A minibinder against Nocardia limonene-1,2-epoxide hydrolase

Let's begin with the surface our binder covers on limonene-1,2-epoxide hydrolase from Nocardia. Much of it is loop, including a stretch rich in valine, a short polar turn, and a tail where prolines mix with charged residues. Neighbouring helices add glutamines and several hydrophobic side chains.

Here is the target: MRAVIETFYDRTSAKDMAGVLDLCTDDLRMRIPFDPVVAVREVNGKEVLRDISQQALQMYDSYRQIVTSIEPMLDPNVWLVTVKGDLVVRSTGLPYRNDYLTVFRFRDGKIAEWVTYHDPIRQLVAFGVDRLPPAE

And here is the starting binder, 89 residues long: MRRRALSMFARAIERLVRKGPELKDVADQTTDFENFFNFYRGYLSPEDAARVQSLIDQAKAIKEDSEEAKRELKRLLEQALAIVERAAQ

In silico complex, binder last:
Amino acid sequence: MRAVIETFYDRTSAKDMAGVLDLCTDDLRMRIPFDPVVAVREVNGKEVLRDISQQALQMYDSYRQIVTSIEPMLDPNVWLVTVKGDLVVRSTGLPYRNDYLTVFRFRDGKIAEWVTYHDPIRQLVAFGVDRLPPAE
Amino acid sequence: MRRRALSMFARAIERLVRKGPELKDVADQTTDFENFFNFYRGYLSPEDAARVQSLIDQAKAIKEDSEEAKRELKRLLEQALAIVERAAQ
């Protein structure tokens, strides 16, 4: 499971989403609870994730994610991962640096779920947003 | 959820109108416009998505990076902004 997580981030940094999805179950569930764009807050299934992630990755000129820790939780199928992102936003040319906390859940040696938490303010600033989006 | 997403799309178009000419040529701005549209298009009605796609197609037809071409792209972006802002209400 540690090696799968390492491969996940290596392939993500290379923008290889097909290779990332090969590590996942067909019924994969992904959530980004603090994402300011509601459509990516919950994604169900590989097909939907492929489409959304391909569109999102086109918004960056550089996409680097550097794993800082990988720790198993009490449930041996659940892993806590900390990551530093060092990206460049295509539309603004601005650097985008963030810190991520991701919880992975495995089933039969594949990623069945992950939830990523990040600072949405750093993301909005890097995209040149000067006003907060409406509250939900 | 739709209102928030379309507000974000409107803000992205607004930034292209205001900052884009300072940062990028017409082809690069058009690519950014298309990338944002592809990301947000699911929130638009089929009719509004078709109207914005038509504006993208017109932007892609601009083959030069003159001041005249930048003014034309700005006009297309402003039309897209109006469509998206109305849809976000």

The binder's first helix lies mainly along the target's tail, from Leu124 to Glu136. Its second helix reaches from the target's Arg90 and Ser91, across the helix carrying Met59, to the loop around Val37. Every structure and binding effect here is computed by a model rather than measured. Each trial mutates the best design so far, which I call the current lead, and is compared with it.

Trial 1. Swapped into the starting binder, Arg4 to Glu is predicted to impair binding severely. Arg4, on the first helix, hydrogen bonds to the backbone of the target's Pro36 and rests against Pro133 and Glu136. With glutamate, the model cannot place the binder reliably. The target's Arg41 is nearby and might seem to invite an acid, but glutamate cannot donate that hydrogen bond and may be repelled by Glu136.

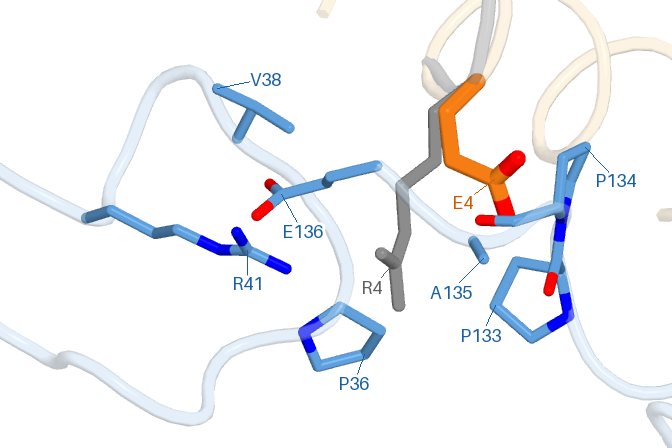
Arg4 to Glu, overlaid on the earlier pose, with the old side chain gray, the new one orange, and target residues including Pro36, Arg41 and Glu136 blue. Here and below, any dashes link polar atoms that lie close in one sampled model; only those that persist from model to model count as bonds in the text.

Trial 2. In the mutant Arg4 to His, predicted binding is diminished. Again the binder's position is uncertain, so I can only suggest that the shorter histidine fails to replace arginine's contacts in this design. We keep Arg4.

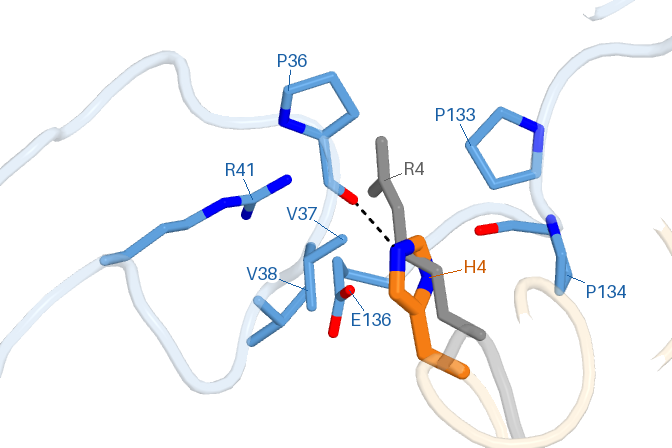
Arg4 to His, near the target's Pro36, Pro133 and Glu136.

Trial 3. Once Asp32 to Leu is introduced, the design is expected to become a far weaker binder. Asp32, on the second helix, forms a salt bridge with the target's Arg90 and touches Ser91. The variant gives no trustworthy complex, plausibly because leucine offers that arginine no polar partner.

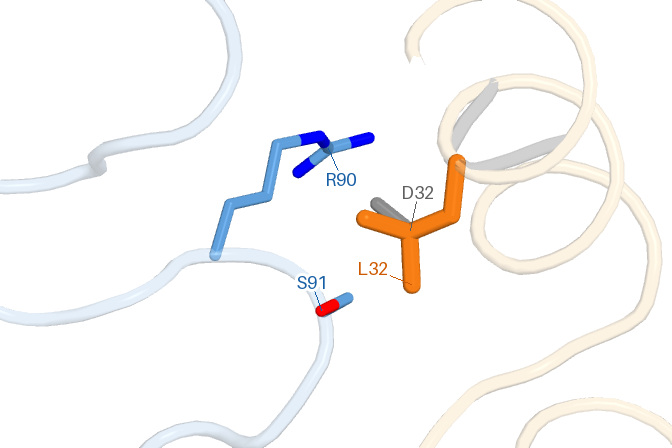
Asp32 to Leu, overlaid on the earlier pose beside the target's Arg90 and Ser91.

Trial 4. Applied together, Arg15 to Phe and Phe39 to Val are predicted to be highly detrimental to binding. Arg15, on the first helix, hydrogen bonds to the backbone of the target's Phe127. Phe39, on the second, nestles among the target's Val37, Val40, Gln55, Ala56 and Met59. A small valine probably leaves that patch underfilled, but with paired mutations and no dependable structure, we cannot assign the blame.

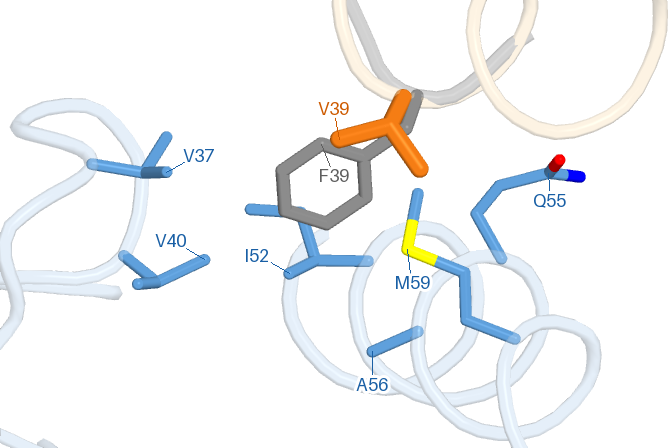
Phe39 to Val, overlaid on the earlier pose among the target's Val37, Gln55 and Met59.

Trial 5. Swapped in together, Arg11 to Leu, Arg15 to Phe and Asn35 to Ile boost predicted binding. On the first helix, Leu11 keeps arginine's contact with the target's Arg131, without the like charge, and adds Val129. Phe15 gives up the hydrogen bond to Phe127 and lies against the target's Thr92 and Gly128. On the second helix, Ile35 trades a hydrogen bond to the backbone of the target's Gln58 for packing against Gln58 and Met59. The binder's Arg4 also loses its bond to Pro36. Added nonpolar contact may outweigh the lost bonds, though no single mutation can claim the gain. Since Phe15 is accepted here, Val39 becomes the likelier culprit in trial 4. This variant is now the current lead.

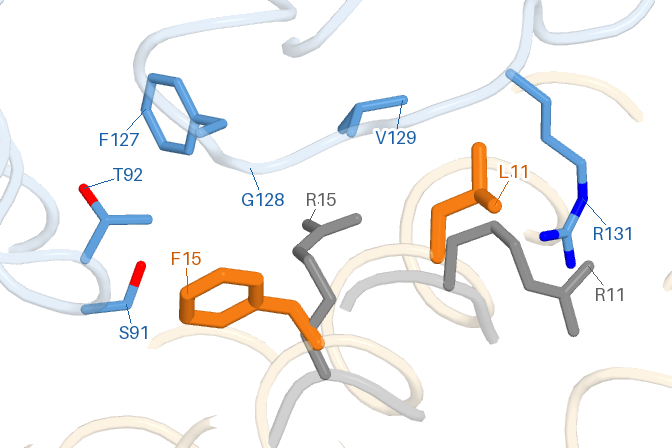
Arg15 to Phe and Arg11 to Leu, with the target's Thr92, Gly128, Val129 and Arg131.

Trial 6. In the mutant Asp32 to Trp, modelled binding is greatly diminished, and no clear binding arrangement emerges. A large aromatic ring apparently cannot stand in for aspartate's salt bridge to the target's Arg90, and it may crowd Ser91.

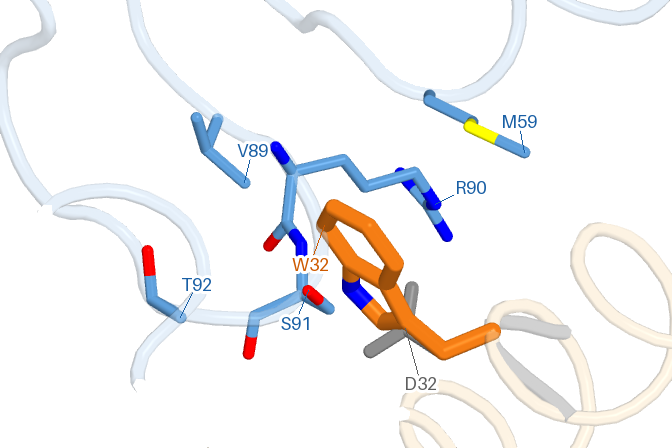
Asp32 to Trp, overlaid on the earlier pose near the target's Met59, Arg90 and Ser91.

Trial 7. Once Thr31 to Trp and Tyr40 to Trp are introduced, we have a much weaker predicted binder. Both sit on the second helix, where Thr31 touches the target's Arg90 and Tyr40 hydrogen bonds to the backbone of the target's Val37. Either tryptophan could be too bulky, but the modelled complex is too uncertain to tell us.

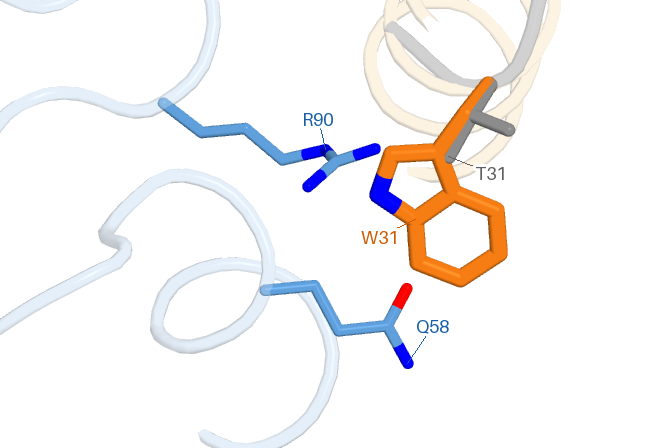
Thr31 to Trp, overlaid on the earlier pose by the target's Gln58 and Arg90.

Trial 8. Applied to the current lead, Asp32 to Lys is predicted to be very damaging to binding. The model finds no convincing placement. Lysine would put a positive charge beside the target's Arg90, presumably turning attraction into repulsion. Asp32 stays.

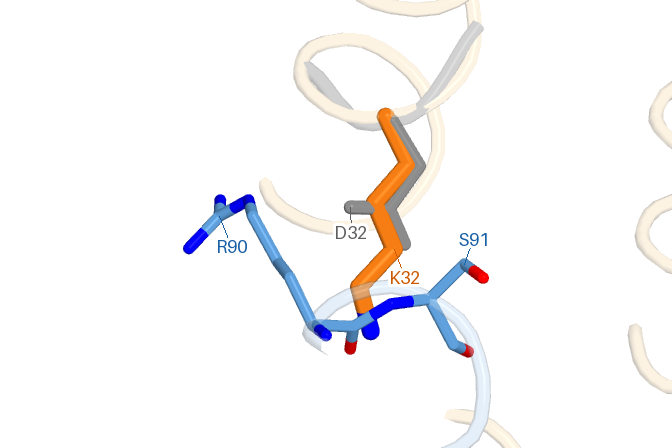
Asp32 to Lys, overlaid on the earlier pose next to the target's Arg90 and Ser91.

Trial 9. Swapped into the current lead, Met1 to Ser and Ser7 to Trp boost computed binding. At the binder's tip, Met1 leans on the target's Ala39, whereas Ser1 makes a backbone-to-backbone hydrogen bond with it. On the first helix, Ser7 reaches only the target's Pro134, while tryptophan spreads over Leu132, Pro133 and Pro134. Nearby, the binder's Met8 shifts from Pro36 and Pro133 to Phe127 and Val129, and its Tyr43 loses a hydrogen bond to Ala39. Aromatic rings stack well on prolines, which may help, although neither mutation is tested alone. We carry both forward.

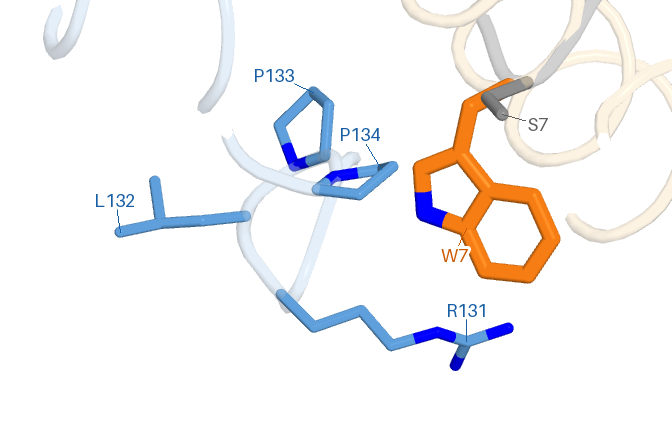
Ser7 to Trp, alongside the target's Arg131 through Pro134.

Trial 10. In the mutant with Phe36 to Ser and Tyr40 to Phe, predicted binding is sharply diminished. Phe36, on the second helix, touches the target's Met59, Ser91 and Phe127, where separate parts of the site meet. The variant cannot be positioned with any certainty. Serine would likely leave a cavity, and Phe40 lacks tyrosine's hydroxyl for bonding to the target's Val37, so either loss could matter.

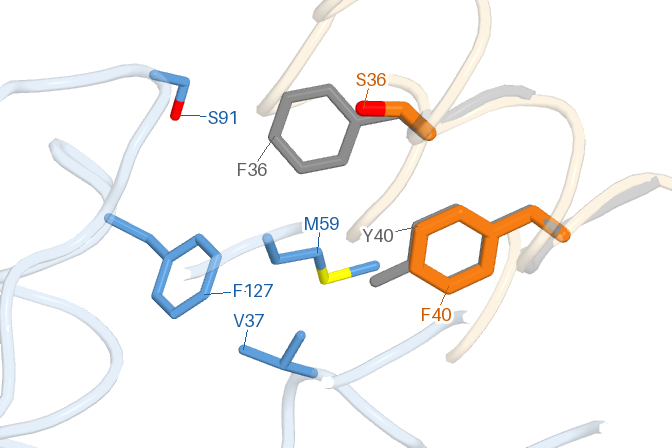
Phe36 to Ser and Tyr40 to Phe, overlaid on the earlier pose with the target's Val37, Met59, Ser91 and Phe127.

Trial 11. Once Trp7 to His and Met8 to Ile are introduced, the design becomes a far weaker binder in the model. Of tryptophan's partners on the target, histidine keeps only Pro134. Ile8 touches Pro36 and Pro133 in place of methionine's Val37, Phe127 and Val129. The hydrogen bond to the target's Ala39 passes from the binder's Ser1 back to Tyr43. Poorer coverage of the tail is a reasonable explanation for the pair's effect.

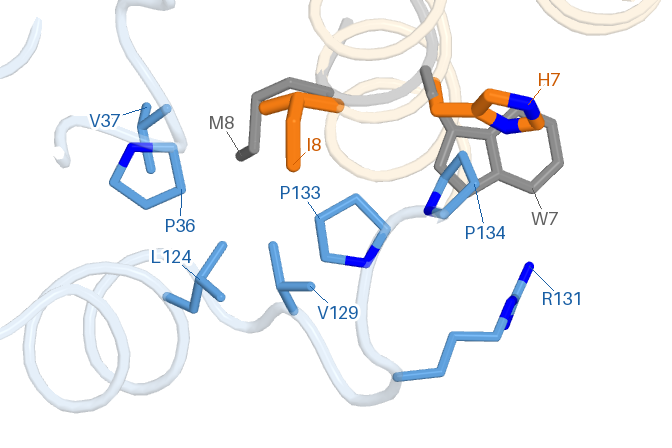
Met8 to Ile and Trp7 to His, with the target's Pro36, Val37, Val129, Pro133 and Pro134.

Trial 12. Applied together, Phe15 to Val and Asp32 to Asn are predicted to be roughly neutral for binding. Val15 holds on to the target's Gly128 but loses Thr92. Asn32 replaces the salt bridge to the target's Arg90 with a hydrogen bond, while the binder's Asp28 takes up a salt bridge to that arginine. Unlike leucine, tryptophan or lysine, asparagine preserves aspartate's shape and an accepting oxygen, which may be enough. The mutations could also offset each other, and the current lead stands.

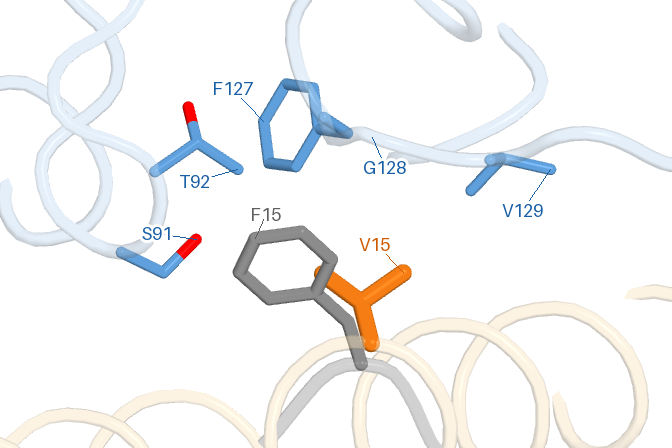
Phe15 to Val, near the target's Thr92 and Gly128.

Trial 13. Swapped into the current lead, Arg4 to His does not appreciably alter predicted binding. By now Arg4 hydrogen bonds to the backbone of the target's Pro134 and forms a salt bridge with Glu136. Histidine hydrogen bonds to both and touches Pro133. Remember that this same mutation is harmful in trial 2, so its effect seems to depend on the surrounding interface. We retain arginine.

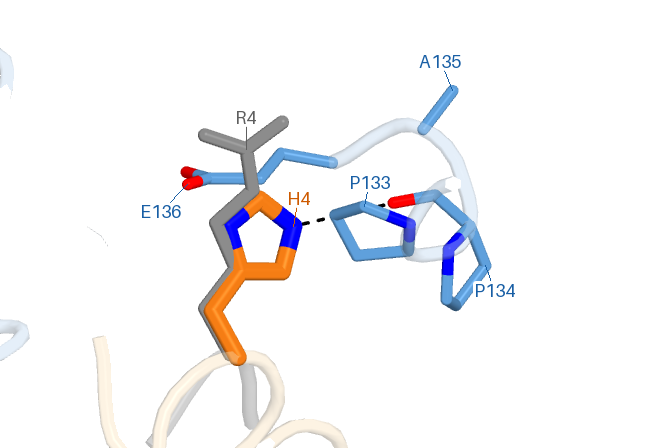
Arg4 to His, beside the target's Pro133 through Glu136.

Trial 14. In the mutant Leu11 to Arg, predicted binding is enhanced. Leucine at this stage touches only the target's Val129. Arginine keeps that contact and also lies along Arg131, despite their shared charge. Perhaps the extra packing outweighs the repulsion, but the contacts do not settle it. This restores the starting residue and suggests that leucine is not the source of the gain in trial 5. The variant becomes the current lead.

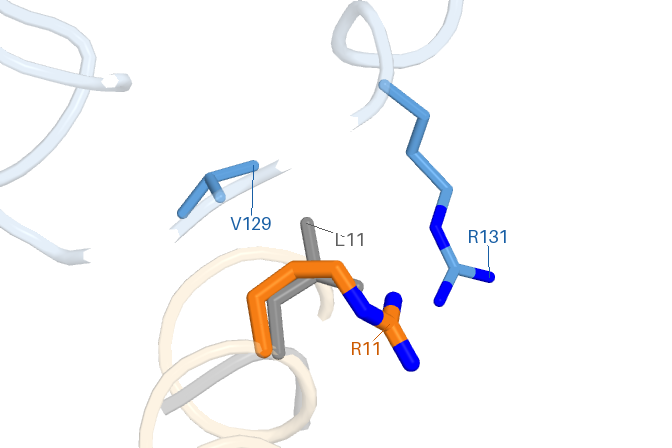
Leu11 to Arg, with the target's Val129 and Arg131.

Trial 15. Once Phe36 to His is introduced, we expect a weaker binder. Histidine keeps the target's Met59 but loses Ser91 and Phe127, and the binder's Met8 slips from Phe127 and Val129 onto Leu124. A smaller, more polar ring seems a poorer fit for this junction, so Phe36 stays.

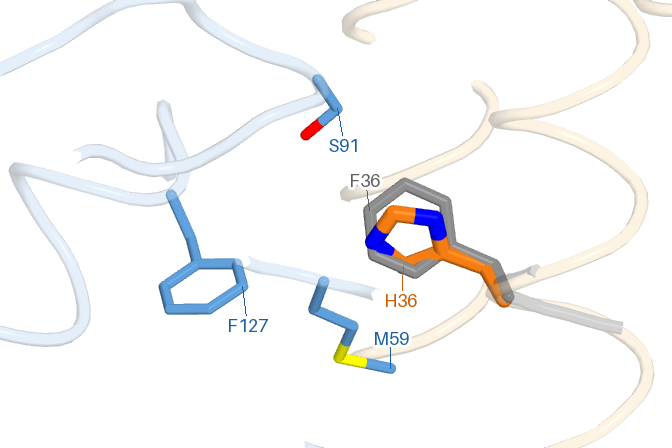
Phe36 to His, among the target's Met59, Ser91 and Phe127.

Trial 16. Applied together, Phe36 to Leu, Asn38 to Leu and Phe39 to Leu are predicted to be strongly detrimental to binding. Leu36 and Leu39 each reach only the target's Met59, the former losing Ser91 and Phe127, the latter Val38, Ile52, Gln55 and Ala56. Position 38, on the same helix, merely grazes the target before and after. The effects are not separated, but hydrophobicity without the reach of the rings appears insufficient.

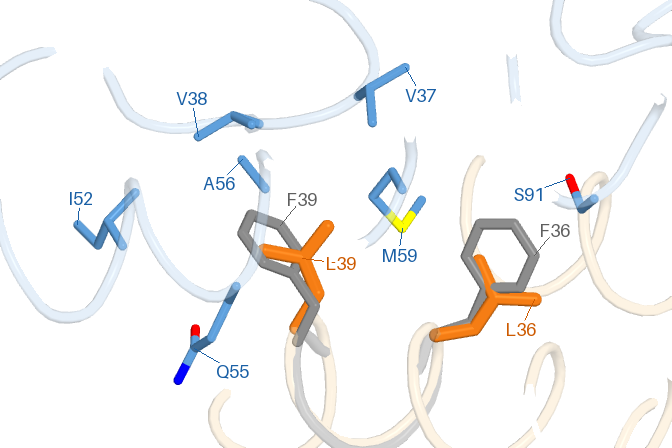
Phe39 to Leu and Phe36 to Leu, with the target's Val38, Ile52, Gln55, Met59 and Ser91.

The best design of the series is therefore the one from trial 14: SRRRALWMFARAIEFLVRKGPELKDVADQTTDFEIFFNFYRGYLSPEDAARVQSLIDQAKAIKEDSEEAKRELKRLLEQALAIVERAAQ

It differs from the start by Met1 to Ser, Ser7 to Trp, Arg15 to Phe and Asn35 to Ile. Its predicted binding is far better, and the model is confident of its interface.

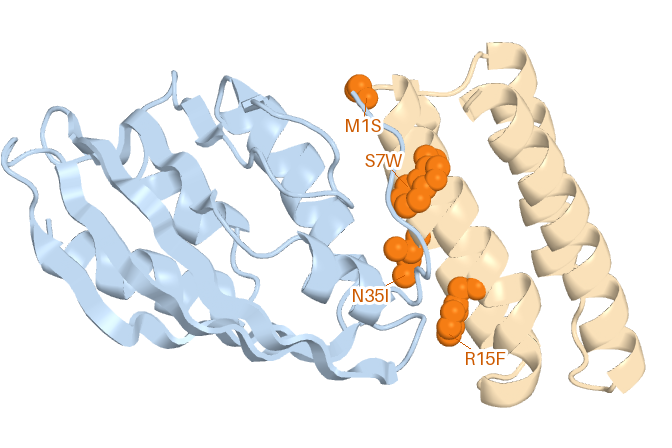
The whole final complex, with the target pale blue, the binder pale orange, and side chains that differ from the start as orange spheres.

So what does this target want? On the binder's second helix, the predictions favor phenylalanines at 36 and 39, around the target's Met59, and a small hydrogen bond acceptor at 32, aspartate or perhaps asparagine, facing Arg90. Ile35 and Tyr40 accompany them, though neither is tested alone. On the first helix, they favor Trp7 and Met8 over the target's tail, again on the evidence of combined mutations, along with arginine over leucine at 11 and a hydrogen bond donor at 4, most dependably arginine. Binder position 15 appears more forgiving. The predictions argue against an acid at 4, against a hydrophobic or positive residue at 32, against tryptophans at 31 and 40 together, and against shrinking the aromatic side chains at 7, 36 and 39.